Side-chain replacements in a nanobody against ferredoxin

The target is ferredoxin: MSHENYQSIIETLHECMSTCNHCYDACLKEDNVKMMAQCIRLDRECADICAYLEQALGRGTPFVPELAQVCADICEACGTECKKHDHDHCQKCAEVCFKCAEECKKLAS

The starting nanobody, numbered sequentially rather than by an antibody scheme, is: QVQLQESGGGLVQPGGSLRLSCAASGTTSGSYGMGWYRQAPGKERELVASITLERFTEYAESVEGRFTISRDNVKNTLYLQMNSLKPEDTAMYYCRDYYYDSWGQGTQVTVSS

Here is the predicted structure of the unmutated complex.
Amino acid sequence: MSHENYQSIIETLHECMSTCNHCYDACLKEDNVKMMAQCIRLDRECADICAYLEQALGRGTPFVPELAQVCADICEACGTECKKHDHDHCQKCAEVCFKCAEECKKLAS
Amino acid sequence: QVQLQESGGGLVQPGGSLRLSCAASGTTSGSYGMGWYRQAPGKERELVASITLERFTEYAESVEGRFTISRDNVKNTLYLQMNSLKPEDTAMYYCRDYYYDSWGQGTQVTVSS
């Protein structure tokens, strides 16, 4: 498989990383930060795993199924948590995380 | 799309137990999170418990230690085991799927003193 076969998932991973980092920052600025604590933690986890997988795909990692499954799991957890909160940044993050999770599941199989 | 149907509610005395079920049908996801919410008369709907990946659980403080959420992906069924029930647990209980943003119609739990 060439780099072109991963281009779509790499773009999705980058969007997910960026969206989760934005949601992370926005959650820290909410009046009730304690209520957002789980969302903040999962946003960081999700942004980090998405960034790592993008880089690993670019380097031709032999661990694609394993890394993609971990990324899918974290994106599902993050999307689920963010969906609980009515803030626009949380709802957008949930949408992107669920999309990323679906793409990563395809890659893991 | 997913359709959710709750069951298992009823009338129970304080200290009793009930097990709620939520059957999912249609297009289902084995990995996406689900949760239980409740709404008492005159109050807003509140999260009771949620589960992601069959293992990442969250509980409202008011039910922690008394309620247990679980999910059977083979049967596509979400459960809520409710022990040590109190009158303040009286509410309509709703099942939610977060990915499809879908809700069931609810099942009534009444704990009579």
């Amino acid at each position: 498989m060439s780099h072109e076969n991963y281009q779509s998932i790499i773009e999705t991973l980058h969007e997910c990383m960026s969206t989760c980092n934005h949601c992370y920052d926005a959650c820290l600025k909410e009046d009730n930060v304690k209520m957002m604590a789980q969302c903040i933690r999962l946003d960081r986890e999700c942004a980090d795993i998405c960034a790592y997988l993008e880089q690993a795909l670019g380097r031709g990692t032999p661990f694609v199924p394993e890394l993609a499954q971990v990324c899918a799991d974290i994106c599902e957890a993050c999307g689920t948590e963010c969906k609980k909160h009515d803030h626009d940044h949380c709802q957008k993050c949930a949408e992107v995380c669920f999309k990323c999770a679906e793409e990563c599941k395809k890659l893991a199989s | 799309q997913v359709q959710l149907q709750e069951s298992g509610g009823g009338l129970v005395q304080p200290g009793g137990s009930l097990r709620l079920s939520c059957a999912a049908s249609g297009t289902t996801s084995g990995s996406y999170g689900m949760g239980w919410y409740r709404q008492a008369p005159g109050k807003e709907r509140e999260l009771v418990a949620s589960i992601t990946l069959e293992r990442f659980t969250e509980y409202a403080e008011s039910v922690e230690g008394r309620f247990t959420i679980s999910r059977d992906n083979v049967k596509n069924t979400l459960y809520l085991q409710m022990n040590s029930l109190k009158p303040e647990d009286t509410a309509m209980y709703y099942c939610r799927d977060y990915y499809y943003d879908s809700w069931g119609q609810g099942t009534q739990v009444t704990v009579s003193s």

All structures and effects on binding described here are computed, not measured.

The first variant changes the nanobody's serine 31 to aspartate and tyrosine 32 to leucine, both in CDR1, and the predicted effect is negative. Ser31 and Tyr32 lose their hydrogen bonds to the target's Lys105 and Glu102, respectively. Leu32 still rests against target Glu76 but no longer reaches Phe98, while Asp31 only grazes Glu76. The nanobody's Thr52 also leaves target Ala77. Either replacement could be responsible.

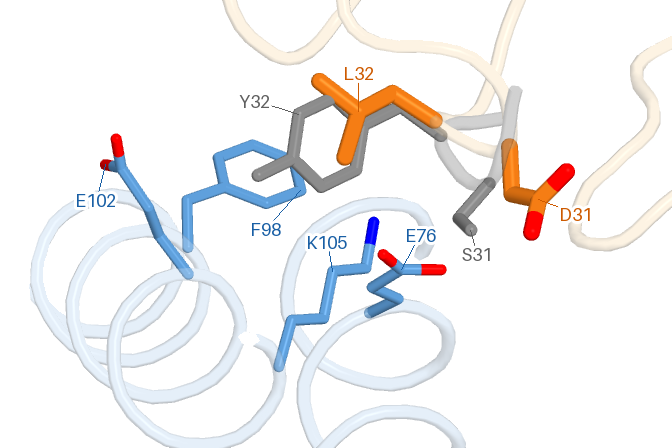
Serine 31 to aspartate and tyrosine 32 to leucine, with old side chains gray, new ones orange, and target Glu76, Phe98, Glu102 and Lys105 blue. These views use one predicted model apiece and draw its polar contacts as dashes; the description keeps to bonds found in a majority of the models.

Changing serine 50 to alanine in CDR2 gives a far poorer predicted binder. The serine hydrogen-bonds to the target's Lys84, and with alanine the nanobody cannot be placed reliably. Since the two side chains differ only by a hydroxyl, that bond is probably an important anchor.

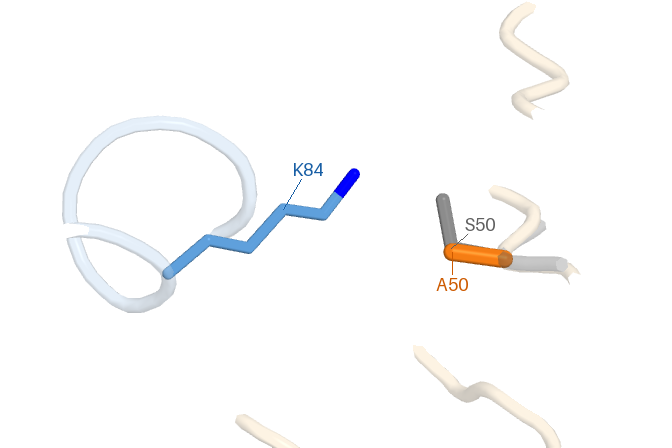
Serine 50 to alanine, beside target Lys84.

With tyrosine 32 to alanine, threonine 52 to leucine and arginine 96 to tyrosine, the modelled interface deteriorates sharply. No dependable pose remains. Alanine removes the ring lying against target Glu76 and Phe98, leucine adds bulk at target Ala77, and CDR3 loses a positive charge. These effects cannot be separated.

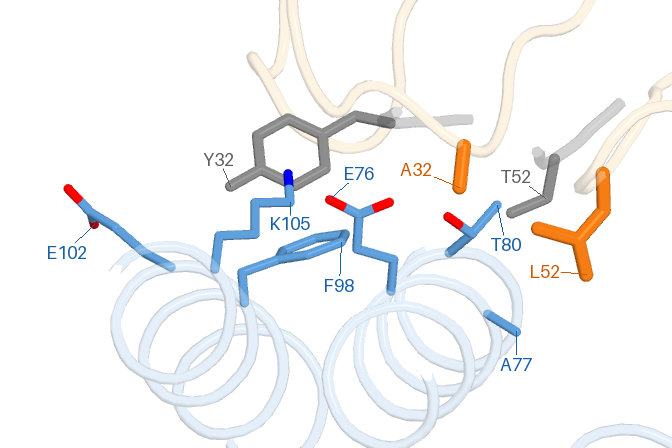
Tyrosine 32 to alanine and threonine 52 to leucine, with target Glu76, Ala77, Thr80, Phe98, Glu102 and Lys105.

Replacing arginine 96 with histidine in CDR3 has a negative predicted effect. The arginine only brushes target Lys83 and Lys84, and histidine makes no lasting contact. The backbone hydrogen bond from the nanobody's Gly33 to target Thr80 also disappears. Arg96 may help position the loops, though its contacts do not establish this.

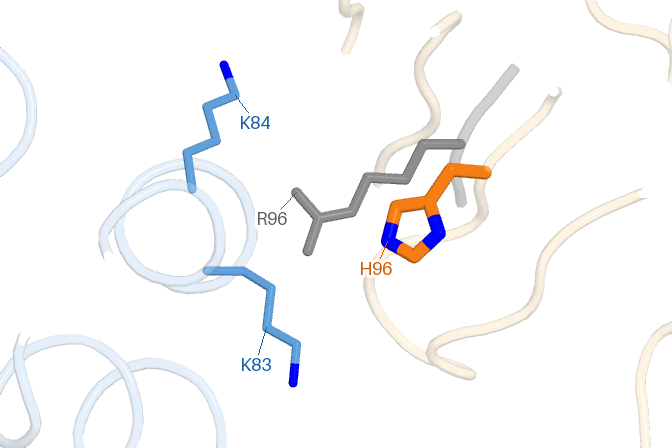
Arginine 96 to histidine, near target Lys83 and Lys84.

When threonine 52 goes to valine in CDR2, the modelled interface improves. Valine has nearly the same shape, with a methyl in place of the hydroxyl. It keeps the contact with target Ala77 and adds one with Thr80, suggesting that this methyl-bearing patch of helix prefers a nonpolar partner. The gain comes despite loss of the Gly33 backbone bond. This variant becomes the best design so far.

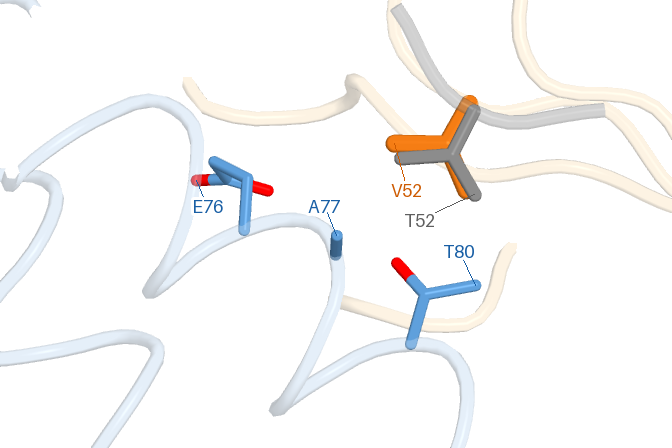
Threonine 52 to valine, with target Glu76, Ala77 and Thr80.

Glycine 33 to aspartate in CDR1 makes a poorer predicted binder. Glycine sits lightly against target Thr80, whereas aspartate presses on both Thr80 and Glu76, bringing two negative charges together. The nanobody's Leu53 gains contact with Glu76, but its Tyr32 loses the packing it has on target Glu76 and Lys105 in the Val52 design. Crowding and repulsion are both plausible causes.

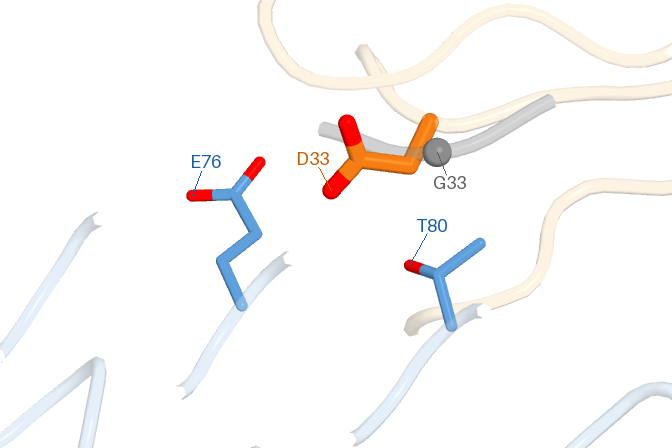
Glycine 33 to aspartate, beside target Glu76 and Thr80.

The next variant changes tyrosine 98 to threonine and tyrosine 99 to leucine, and the predicted effect is strongly negative. These CDR3 rings cover much of the site: Tyr98 lies across target Thr80, Lys83 and Lys84, while Tyr99 meets Phe98 and hydrogen-bonds to Glu102. The smaller residues probably cannot cover that surface, and no convincing complex emerges.

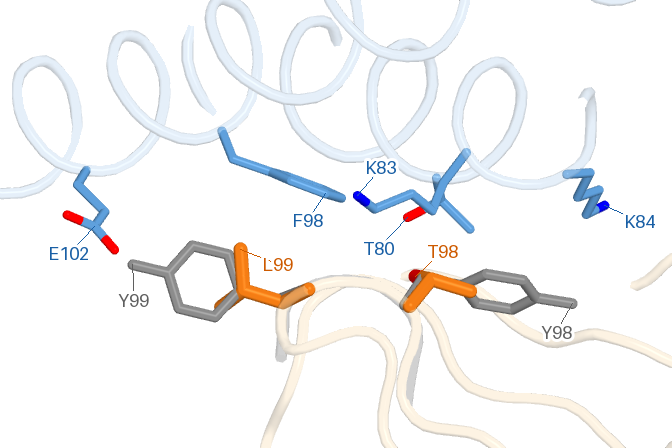
Tyrosine 98 to threonine and tyrosine 99 to leucine, overlaid on the earlier pose with target Thr80, Lys83, Lys84, Phe98 and Glu102.

Tyrosine 32 to aspartate together with tyrosine 98 to aspartate yields a much poorer predicted binder. Its placement is uncertain. Asp98 might seem a match for target Lys83 and Lys84, but lysines also have long hydrocarbon stems, which a ring covers better. Asp32, meanwhile, would put an acid near target Glu76.

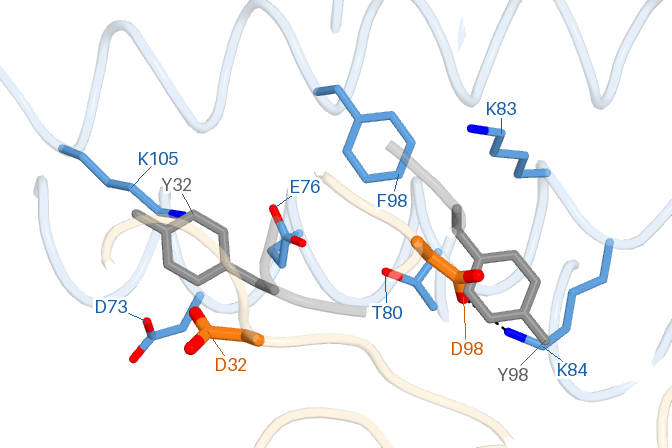
Tyrosines 32 and 98 to aspartate, with target residues including Glu76, Thr80, Lys83, Lys84 and Lys105.

Within CDR1, glycine 30 to valine, tyrosine 32 to phenylalanine and glycine 33 to alanine make the modelled interface deteriorate greatly. The pose becomes unreliable, although phenylalanine retains the ring that meets target Glu76 and Lys105. Gly30 has no stable contact and Gly33 only skims target Thr80, so lost glycine flexibility or crowding may matter, but the contacts cannot settle it.

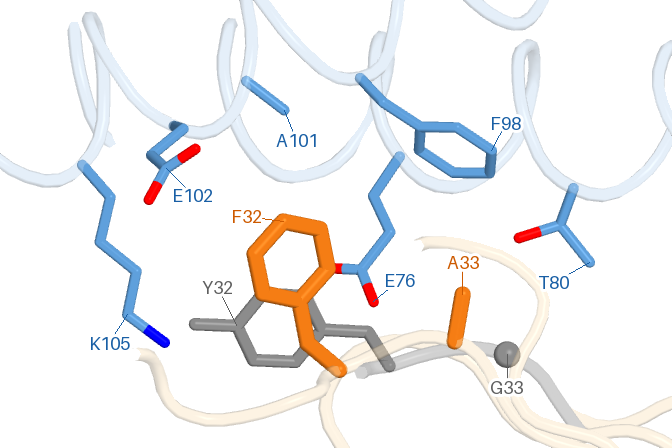
Tyrosine 32 to phenylalanine and glycine 33 to alanine, with target residues including Glu76, Thr80 and Lys105.

For tyrosine 99 to arginine, the predicted effect is negative. Arginine forms salt bridges with target Glu76 and Glu102, but gives up the tyrosine's packing on Phe98 and Glu102. The nanobody's Tyr32 also loses contact with target Lys105. In this setting, the charge pairs apparently do not repay the lost packing.

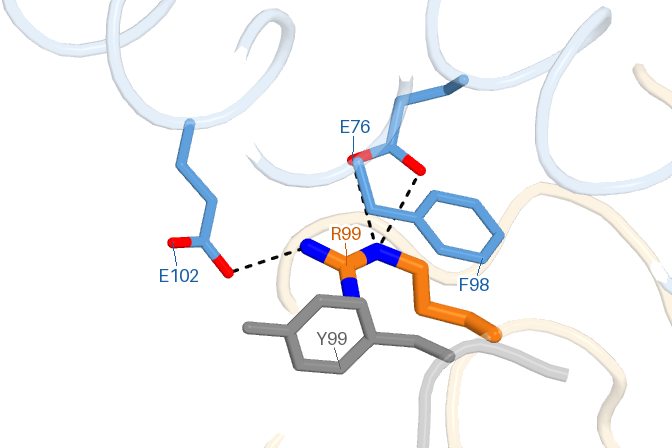
Tyrosine 99 to arginine, with target Glu76, Phe98 and Glu102.

Changing valine 52 to proline, tyrosine 98 to proline and tyrosine 99 to aspartate produces a far poorer predicted binder. It has no trustworthy pose. Prolines could distort CDR2 and CDR3, both rings leave the interface, and Asp99 would face the similarly charged target Glu102. Any of these might suffice.

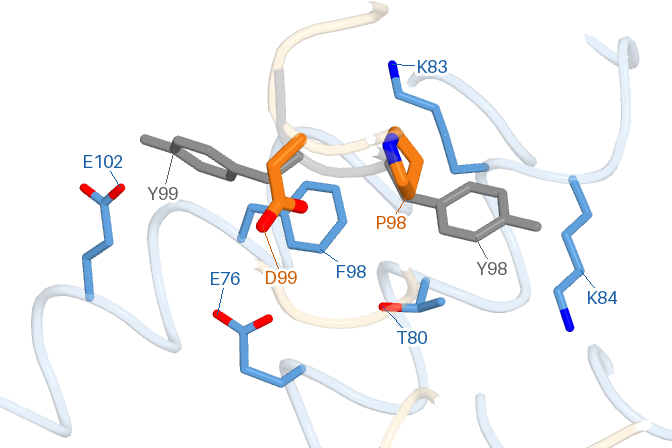
Tyrosine 98 to proline and tyrosine 99 to aspartate, overlaid on the earlier pose with target Glu76, Thr80, Lys83, Lys84, Phe98 and Glu102.

With tyrosine 32 to histidine and tyrosine 99 to arginine, the modelled interface improves. Arg99 again bridges target Glu76 and Glu102, and now also lies against Phe98, despite the nearby positive charge of Lys105. His32 touches Glu76 and Lys105 only lightly. Because Arg99 alone is unfavorable, histidine makes the difference in this background, perhaps by leaving the arginine room to settle. Histidine is not tested alone. Both replacements join Val52 in the best design so far.

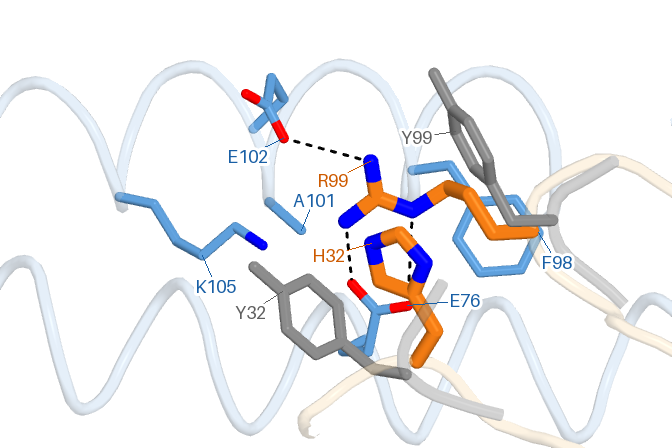
Tyrosine 32 to histidine and tyrosine 99 to arginine, with target Glu76, Phe98, Ala101, Glu102 and Lys105.

Serine 31 to glutamine, arginine 96 to asparagine and tyrosine 98 to lysine have a strongly negative predicted effect. The nanobody no longer docks convincingly. Ser31 and Arg96 make only glancing contacts, whereas Lys98 would trade a well-packed ring for a positive charge beside target Lys83 and Lys84. That makes it a likely, but unproven, cause.

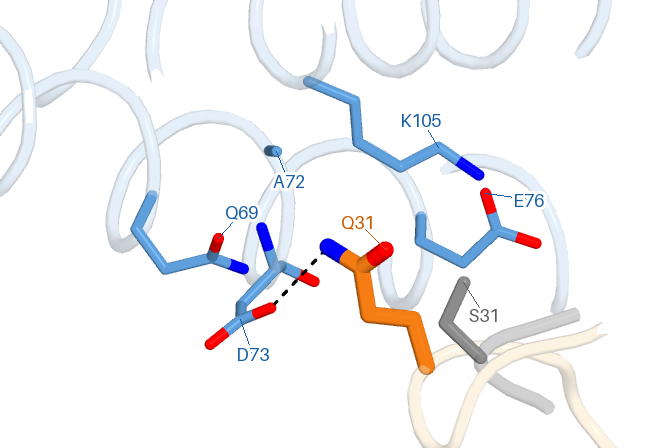
Serine 31 to glutamine, with target Gln69, Ala72, Asp73, Glu76 and Lys105.

The modelled interface deteriorates severely with serine 31 to threonine, tyrosine 98 to histidine and aspartate 101 to serine. No clear pose results. Histidine offers a smaller, more polar ring to target Thr80, Lys83 and Lys84, and Ser101 removes an acid that rests against Lys83. Both may weaken CDR3's predicted hold, and a role for Thr31 cannot be excluded.

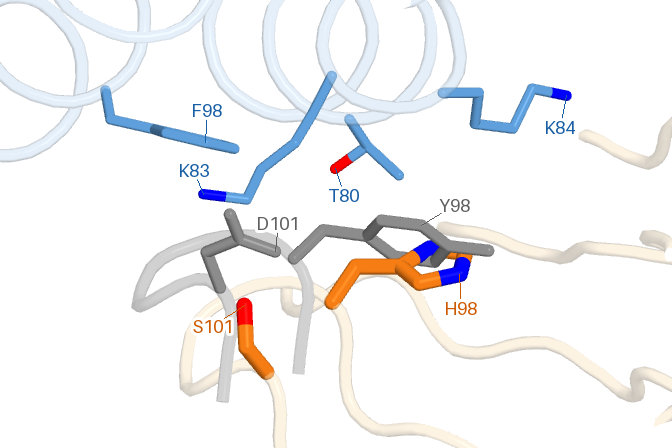
Tyrosine 98 to histidine and aspartate 101 to serine, with target Thr80, Lys83, Lys84 and Phe98.

Glycine 30 to serine, glutamate 54 to glycine and tyrosine 100 to glycine, one in each CDR, give a better predicted binder. None of these positions holds a steady contact before or after, although the nanobody's Leu53 gains packing on target Glu76. The loops may sit differently, but the contacts explain little and no replacement can be credited alone. All three enter the best design so far.

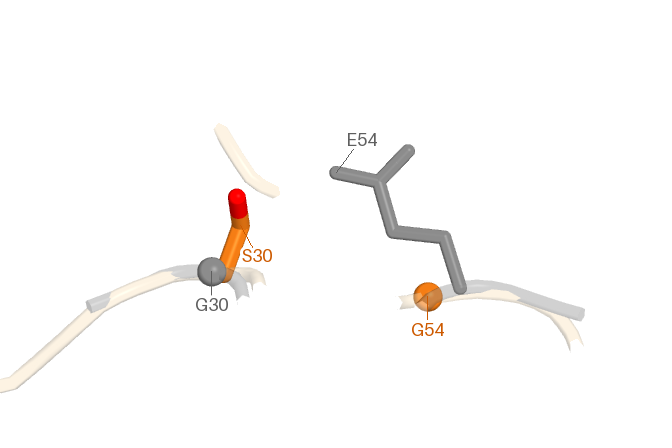
Glycine 30 to serine and glutamate 54 to glycine, with no target residue close enough to draw.

Glycine 33 to arginine has a large negative predicted effect. Glycine just grazes target Glu76 and Thr80, and with arginine the pose becomes doubtful. Since an acid and a base both fare poorly here, lack of room is a likelier explanation than charge alone.

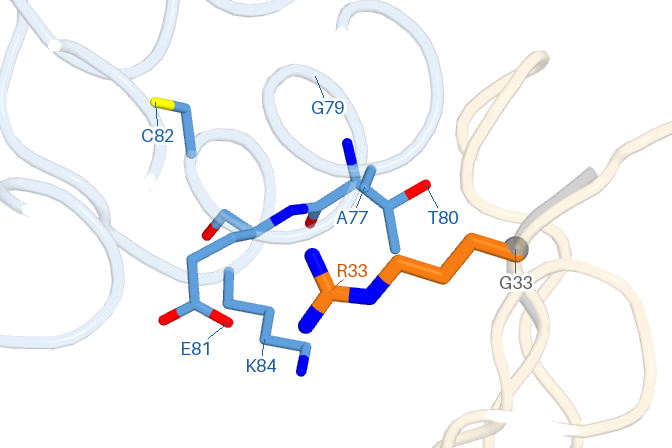
Glycine 33 to arginine, overlaid on the earlier pose with target residues including Ala77, Thr80, Glu81 and Lys84.

Combining glycine 33 to asparagine with serine 50 to alanine gives a much poorer predicted binder. Again there is no reliable placement. Asparagine adds bulk near target Glu76 and Thr80, and alanine removes the hydrogen bond to Lys84. Ala50 alone is just as disruptive in the starting design, so this says little about asparagine.

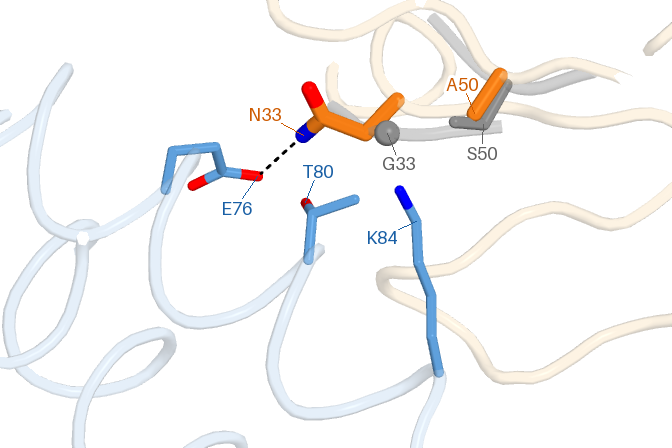
Glycine 33 to asparagine and serine 50 to alanine, with target Glu76, Thr80 and Lys84.

The best design overall carries Ser30, His32, Val52, Gly54, Arg99 and Gly100. It is a far better predicted binder than the start, with a confidently modelled interface. Its sequence is: QVQLQESGGGLVQPGGSLRLSCAASGTTSSSHGMGWYRQAPGKERELVASIVLGRFTEYAESVEGRFTISRDNVKNTLYLQMNSLKPEDTAMYYCRDYRGDSWGQGTQVTVSS

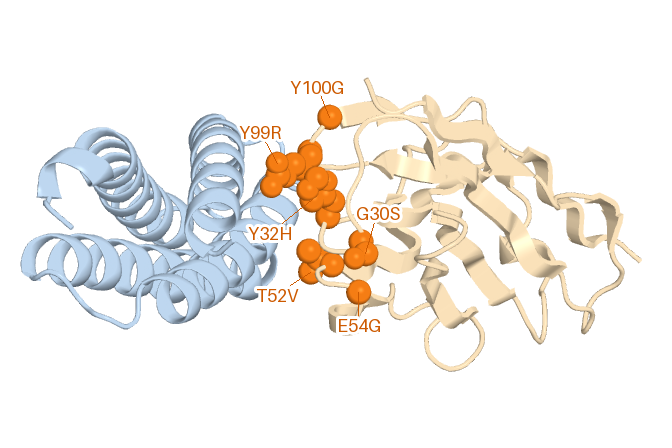
The final complex, with the target pale blue, the nanobody pale orange and side chains that differ from the start as orange spheres.

On this helical face of ferredoxin, the predictions favor surrounding target Lys84 with the nanobody's Ser50 hydroxyl, a salt bridge from Glu58, and packing from framework Leu47 and Tyr98. Tyr98 also covers target Thr80 and Lys83, with the nanobody's Asp101 against the latter. Every variant lacking that tyrosine fares much worse, though each carries other replacements too.

They also favor nonpolar CDR2 side chains, with compact Val52 against target Glu76, Ala77 and Thr80, and Leu53 against Asp73 and Glu76. Target Glu76, Glu102 and Phe98 suit an arginine at nanobody position 99 when histidine accompanies it at 32. Leu47, Leu53 and Glu58 are never varied, so their importance rests on contacts alone.

The predictions argue against adding a side chain at nanobody position 33, removing the hydroxyl at 50, or giving up Arg96 or Tyr98. New acids near target Glu76 or Glu102 also look unfavorable, and even complementary charges appear to help only when they pack well.